A binder for this site on the DUF6877 domain-containing protein faces a mixed chemical problem. Greasy helical side chains, which favor being covered, lie among charged groups that need either water or a polar partner. Here a nanobody is fitted to that surface through side-chain swaps, each trial building on the best design so far. All structures and outcomes below are a model's predictions, plausible but never measured.

Target sequence: MKDGMERINQLLDEYDFPLNAIQMVRERLGDWFISGGKPTDGYVWQQARYLENLIRYGLAERKAVIE

Starting nanobody: QVQLVETGGGLVQPGGSLRLSCTASGFTSDILGMRWVRQAPGKGLEWLSGITGRLGTTTYADSVKGRFTISRDNAKNTLYLQMNSLQPDDTAVYFCAALTIVYSPRRRRLKKSEYWGQGTQVTVSS

Computed backbone of the complex, before any changes:
């Protein structure tokens, strides 16, 4: 993964997360980037780990693949 | 059309003050925050100050803390930069920028987009 944004979007593509969790990540990222932060910063990776923890604890479902 | 328009630049003497304005229009999604950035002649971009859209939290680069004040008028979609105690090394083109992060259910991803104005020149000279 190039940066934490890329990891976040990989997770969003693969899993259905609660909308409030997606919104919270969006707002946290906005605050970070406005304050001079970058997509490569550890804080952005922490948001990816937050989503991974939702998967681990059964709060996000794998998306069905339609072919 | 998304548009950011800066006004208020000009020529001032050392020690003087200016207030820059930036009016945002045409946004269809929430602006998560806005910021000021400058580019001095022959130099790279320097982040100066930001204000978040959700809580209105302000942050400042050390180089301008105490001299510059960012503020926002939500009713007018206008961002301000009050610049006091200006010195010749504050001479630069000053840009306003706005950040959106949009979740697209169709694309199933977050998209970060940054919008910039054309900039306004500030010149501090005797």

Numbering is sequential along each chain, with no antibody scheme. Swaps are always in the binder, whose recognition loops are CDR1, CDR2 and CDR3.

## Trial 1: L99D+R108G

In CDR3, L99 rests against target G30, F33 and I34, while R108 hydrogen-bonds to the target's D13 backbone and lies against its K63. The pair is predicted to be damaging and is dropped. D99 keeps only target I34, and G108 just grazes target L12. Putting charge on a greasy patch, losing arginine's reach, or both could be responsible.

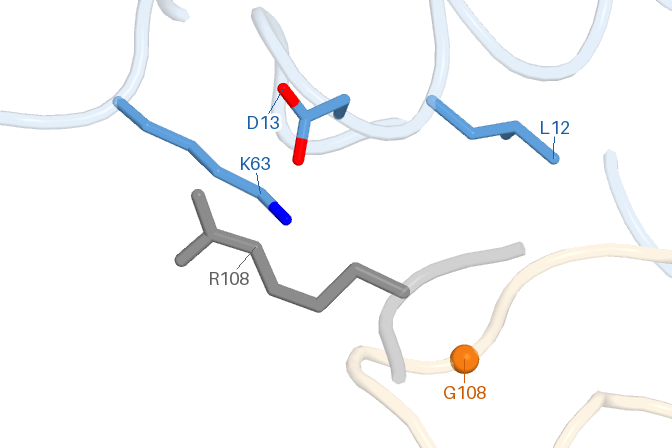
R108G near target L12, D13 and K63, with the old side chain in gray, the new in orange and target residues in blue. Throughout, dashed lines are the polar contacts of just the one model drawn; the text goes by what most predictions agree on, which may be fewer bonds.

## Trial 2: S113I

S113 in CDR3 has no lasting contact with the target. Isoleucine is predicted to be advantageous and joins the best design so far. It finds no target partner either, and some packing elsewhere is lost, so the contacts do not explain the gain.

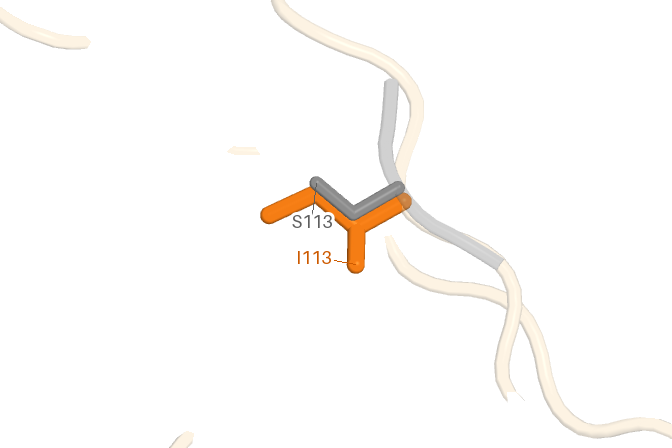
S113I, with no target residue close enough to draw.

## Trial 3: G50E+R108K

G50 in CDR2 brushes target I34, and R108 meets target D13 and K63. The prediction is strongly damaging. The model cannot place this variant reliably. Glutamate may crowd a greasy spot with charge, though the lysine could also contribute.

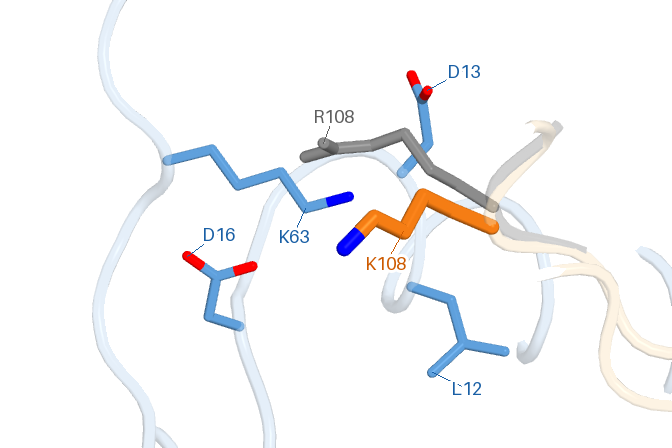
R108K with target L12, D13, D16 and K63.

## Trial 4: R35W

R35 in CDR1 hydrogen-bonds to the backbone of target F33. Tryptophan is predicted to be tolerated, with no clear gain, and is not kept. It lies against target I34, and CDR3 regains packing on target G30 and L12, perhaps offsetting the lost hydrogen bond.

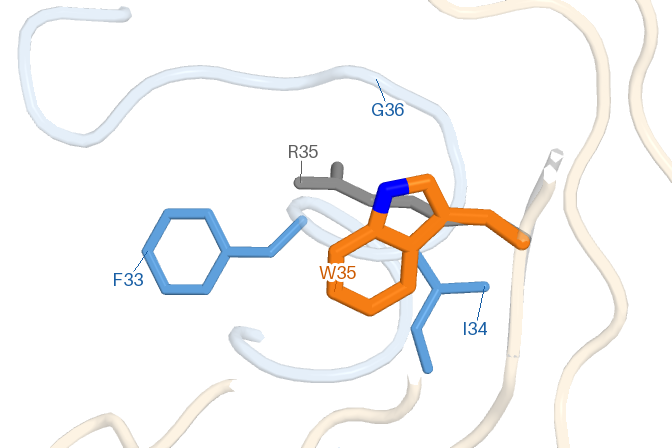
R35W with target F33, I34 and G36.

## Trial 5: I101K+Y103L

In CDR3, I101 nestles among target R26, L29 and F33 and hydrogen-bonds to that arginine through its backbone. Y103 touches target I22. These swaps are predicted to be severely damaging. No dependable binding arrangement emerges, plausibly because lysine brings positive charge into a greasy patch beside an arginine, although its effect is not isolated.

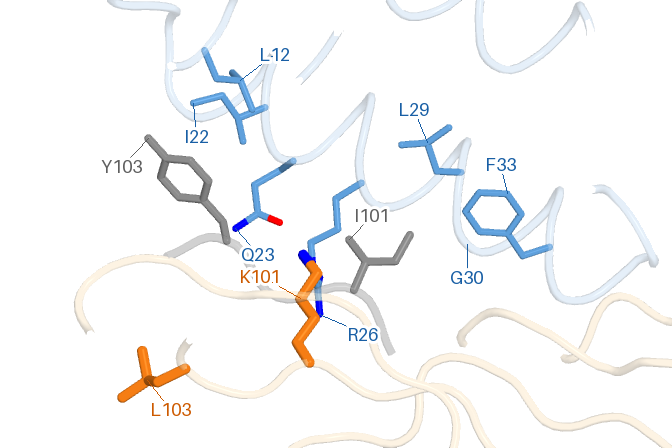
I101K+Y103L laid onto the earlier design's pose, with target I22, R26, L29 and F33.

## Trial 6: D30R

D30 in CDR1 forms a salt bridge with target R26. Reversing its charge is predicted to be highly damaging. The binder's placement becomes uncertain, probably because an attraction turns into repulsion between arginines.

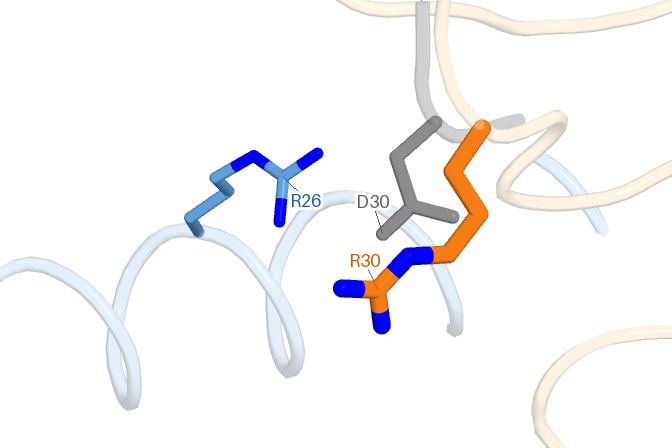
D30R laid onto the earlier design's pose, beside target R26.

## Trial 7: L32Y+R108L

L32 in CDR1 leans on target R26 and G30, while R108 bonds to the target's D13 backbone near its K63. Together the swaps are predicted to be very damaging. Y32 has no stable contact, and L108 touches target K63 but has no side-chain hydrogen bond to offer. Either loss could matter.

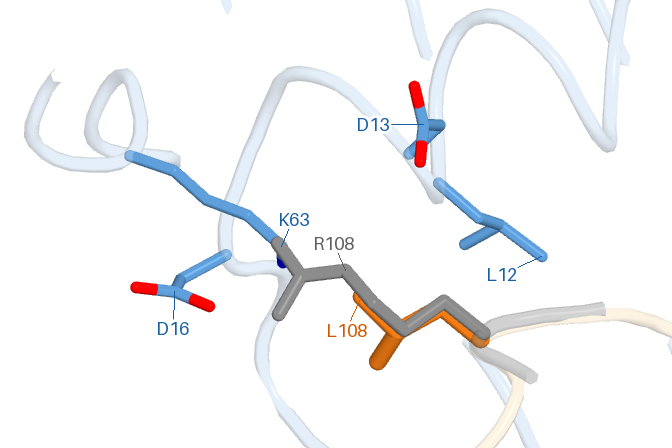
R108L with target L12, D13, D16 and K63.

## Trial 8: I31E+G53A

Neither I31 in CDR1 nor G53 in CDR2 steadily touches the target. The pair is predicted to be advantageous, and both swaps carry forward. E31 remains free, and A53 skims target D31. Binder R35 and Y103 gain packing on target I34 and L12 respectively, while binder L32 loses its contacts. The loops may settle differently, but neither swap can be credited alone.

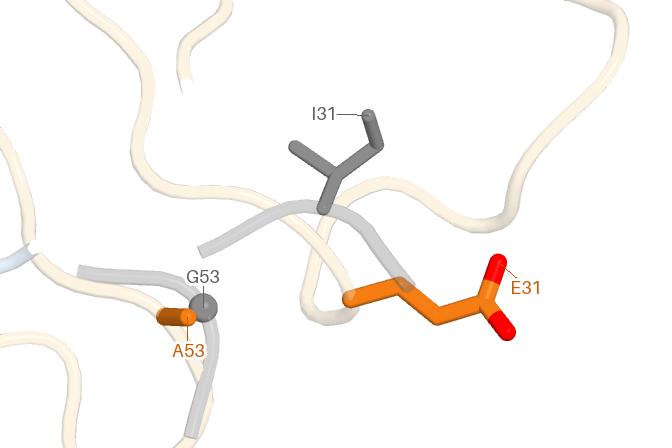
I31E+G53A, with no target residue near enough to show.

## Trial 9: G50L+L110V

G50 lightly meets target I34. In CDR3, L110 covers target L12 and uses its backbone to hydrogen-bond to target N9. This combination is predicted to be strongly damaging. L50 presses on target I34, and V110 keeps the old contacts and adds target M5. However, the binder shifts, and its R35 and framework W47 lose their bonds to the target backbone. Bulk at position 50 may pry that edge away.

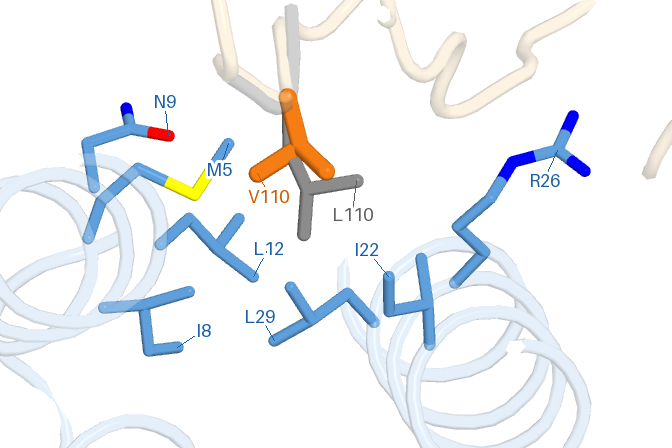
L110V amid target residues including M5, N9, L12 and R26.

## Trial 10: I101L+Y103R

I101 sits against target R26, L29 and F33, and Y103 against target L12 and I22. The predicted effect is severely damaging. L101 loses packing on target R26, and R103 loses target L12. Binder R107 and R109 gain salt bridges to target D13, but R108 gives up bonds to the target backbone. The new charge pairs apparently cannot make up for a poorer fit.

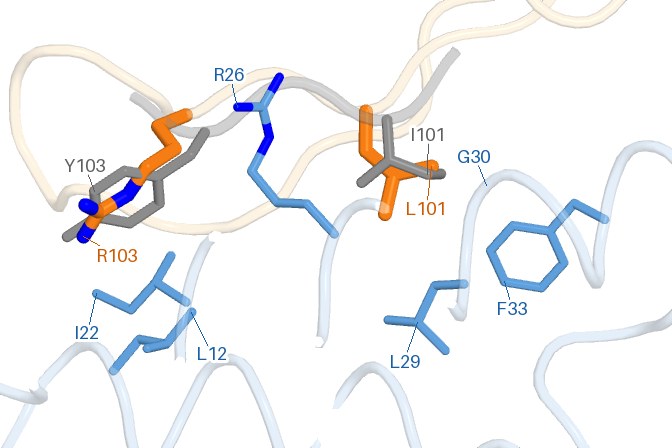
I101L+Y103R with target L12, I22, R26, L29 and F33.

## Trial 11: P105R

P105 in CDR3 has no regular target partner. Arginine is predicted to be tolerated but neutral, so the best design so far stands. R105 grazes target L19, while binder R35 and K112 lose their hold on target F33. The new contact seems too light to help.

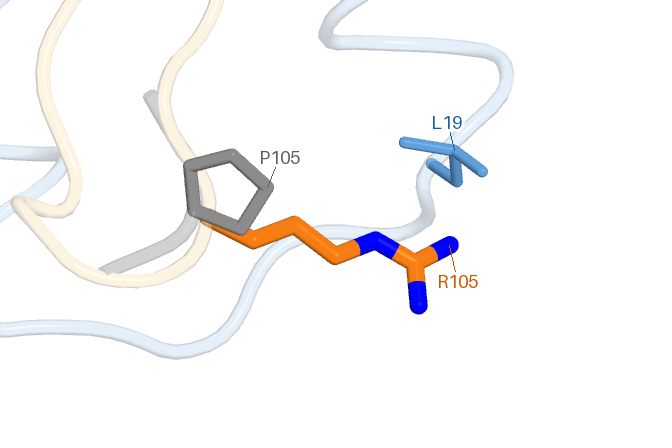
P105R beside target L19.

## Trial 12: G33L+I101Q

G33 in CDR1 just reaches target I34, and I101 occupies the patch around target L29 and F33. The model predicts a highly damaging result and finds no convincing placement. Leucine may need more room than glycine leaves, and polar glutamine may suit the greasy patch poorly.

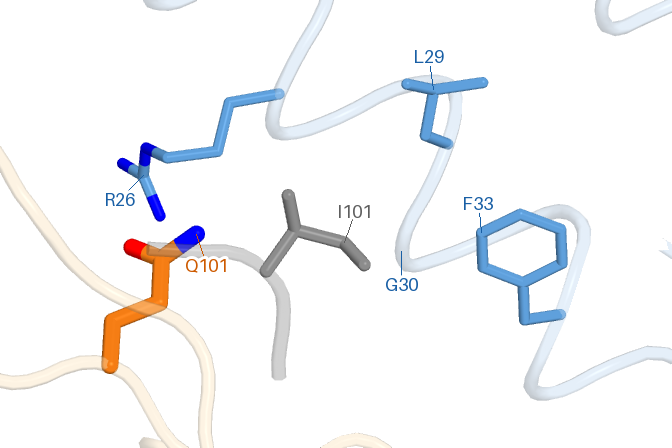
I101Q laid onto the earlier design's pose, with target R26, L29, G30 and F33.

## Trial 13: I101A+K112S

I101 and K112, also in CDR3, both touch target F33, with I101 reaching target R26 and L29 too. Shortening both is predicted to be very damaging. A101 retains only packing on target R26, and S112 scarcely meets target F33, probably leaving the hydrophobic patch poorly covered.

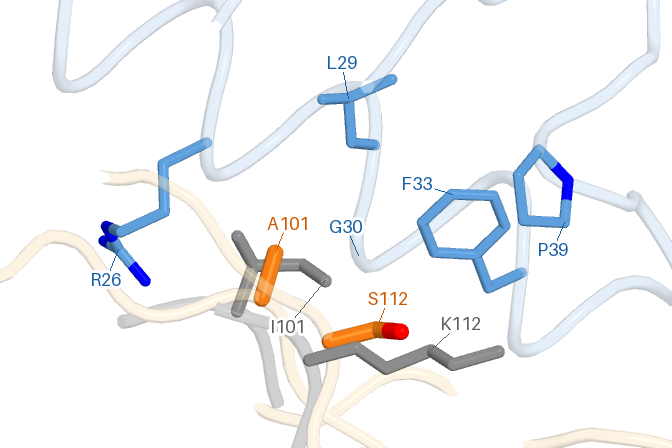
I101A+K112S with target R26, L29, G30, F33 and P39.

## Trial 14: P105R+K111I

Neither P105 nor K111 in CDR3 holds a steady target contact. This pair is predicted to be advantageous, and both swaps are kept. R105 again brushes target L19, while I111 has no lasting partner. Since P105R alone is neutral, K111I appears to make the difference, by itself or with the arginine. The contacts do not show why.

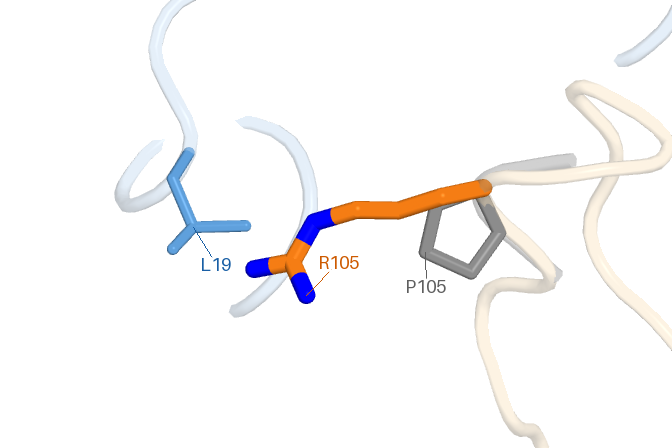
P105R with target L19.

## Trial 15: I101R+K112F

I101 lies among target R26, L29 and F33, and K112 now only skims that phenylalanine. The swaps are predicted to be strongly damaging. F112 spreads across target M5, L29, G30 and F33, but R101 loses the backbone hydrogen bond and sits close to target R26. Repulsion there and lost contacts at binder Y103 and R108 may outweigh the added packing.

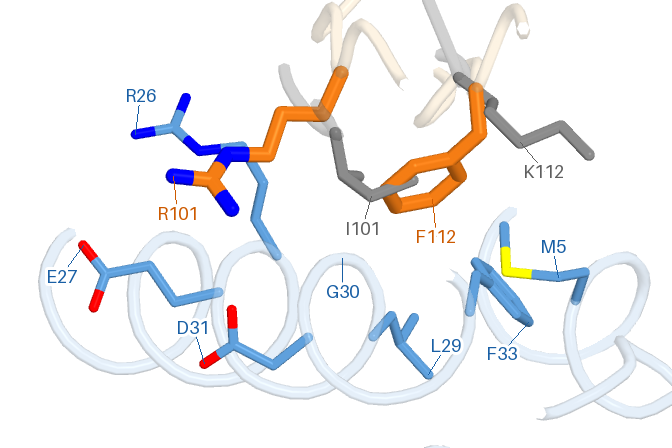
I101R+K112F with target M5, R26, L29, G30 and F33.

## Trial 16: T59L+R108D

T59 in CDR2 touches target S35. R108 now bonds to the backbone of target L12, D13 and Y15 and pairs with target D16, though positive target K63 is close. The swaps are predicted to be tolerated, changing little, and are not adopted. L59 keeps the serine contact, while D108 pairs with target K63 and sits near negative target D16. Either charge thus meets both attraction and repulsion, which may explain the tie.

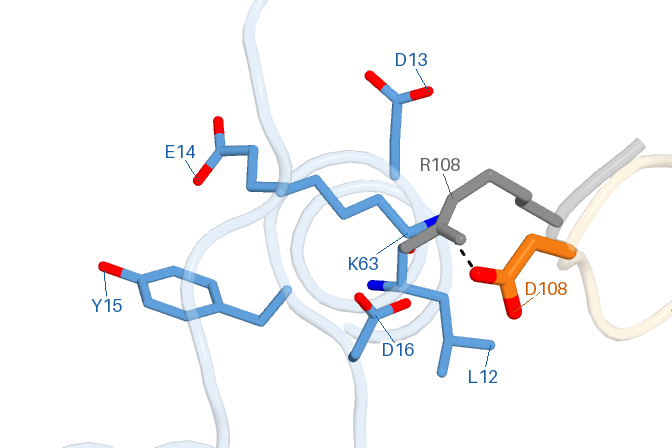
R108D with target L12, D13, Y15, D16 and K63.

## Trial 17: R105F+L110Y

R105 grazes target L19, while L110 rests on target L12 and R26 and bonds to target N9. Introducing these rings is predicted to be severely damaging. F105 makes no steady contact. Y110 preserves leucine's contacts, but binder I101 and Y103 lose packing, suggesting that added bulk displaces neighbors in the loop.

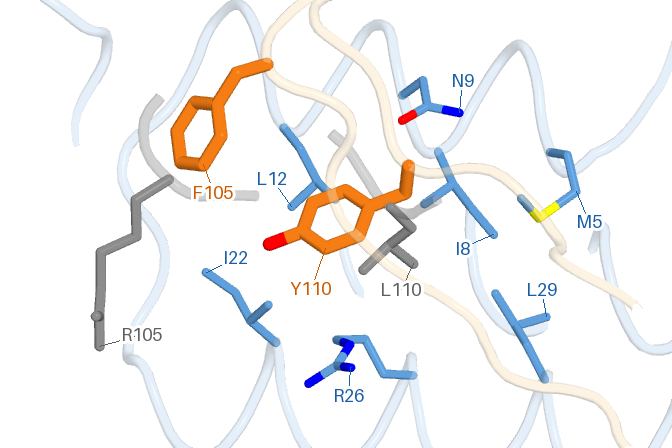
R105F+L110Y with target N9, L12, I22 and R26.

## Trial 18: I101V+Y103L

I101 meets target R26, L29 and F33, and Y103 covers target L12 and I22. The smaller pair is predicted to be damaging. V101 holds the old contacts and adds target G30, but L103 makes only glancing ones, and binder R108 loses some hydrogen bonds. Losing the aromatic ring is a plausible, unisolated cause.

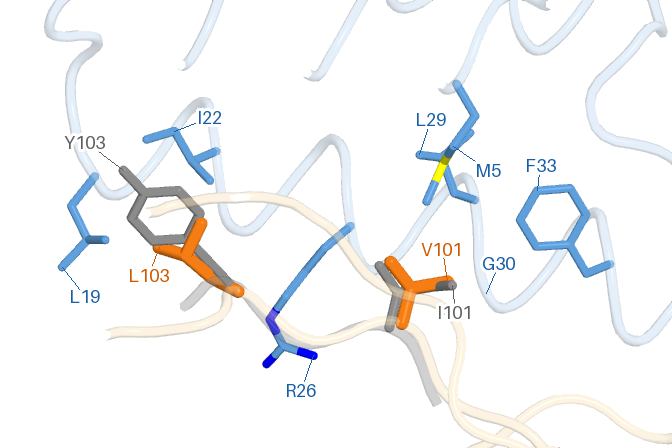
I101V+Y103L with target I22, R26, L29, G30 and F33.

## What this target wants

The overall best design comes from trial 14 and carries I31E+G53A+P105R+K111I+S113I. Together these swaps are predicted to be strongly advantageous over the start, and the interface is confidently modelled.

Final sequence: QVQLVETGGGLVQPGGSLRLSCTASGFTSDELGMRWVRQAPGKGLEWLSGITARLGTTTYADSVKGRFTISRDNAKNTLYLQMNSLQPDDTAVYFCAALTIVYSRRRRRLIKIEYWGQGTQVTVSS

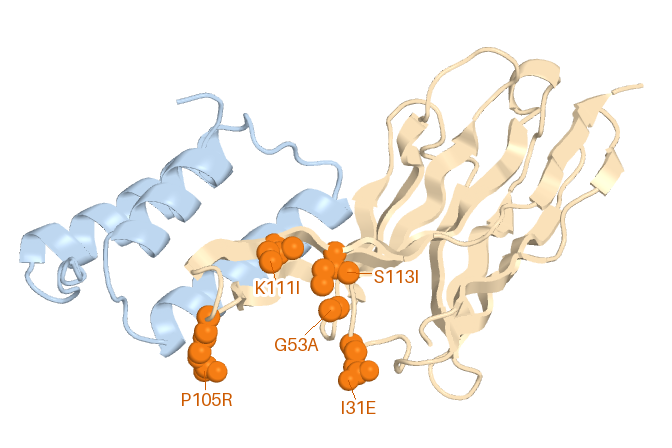
The whole final complex, with the target pale blue, the binder pale orange and side chains that differ from the start as orange spheres.

The predictions favor a hydrophobic CDR3 core of closely matched shapes: L99 on target F33 and I34, I101 on target R26, L29 and F33, aromatic Y103 on target L12 and I22, and L110 on target L12 and R26. The backbones of binder I101 and L110 add hydrogen bonds to target R26 and N9. Every trial altering this core is predicted to be damaging, although each changes two residues at once.

At one edge, binder R35, W47, T52 and T59 cover target D31 and I34 through G36, with tryptophan tolerated at binder position 35 and leucine at 59. At the other, binder R109 rests on target N9, and position 108 accepts arginine or aspartate between target D16 and K63.

The predictions argue against charged or polar replacements in the core, bulk at binder G33 or G50, and arginine at binder position 30, even though the starting salt bridge there is absent from the final contacts. They favor preserving the core and varying the loop positions around it, since every retained swap touches the target lightly at most.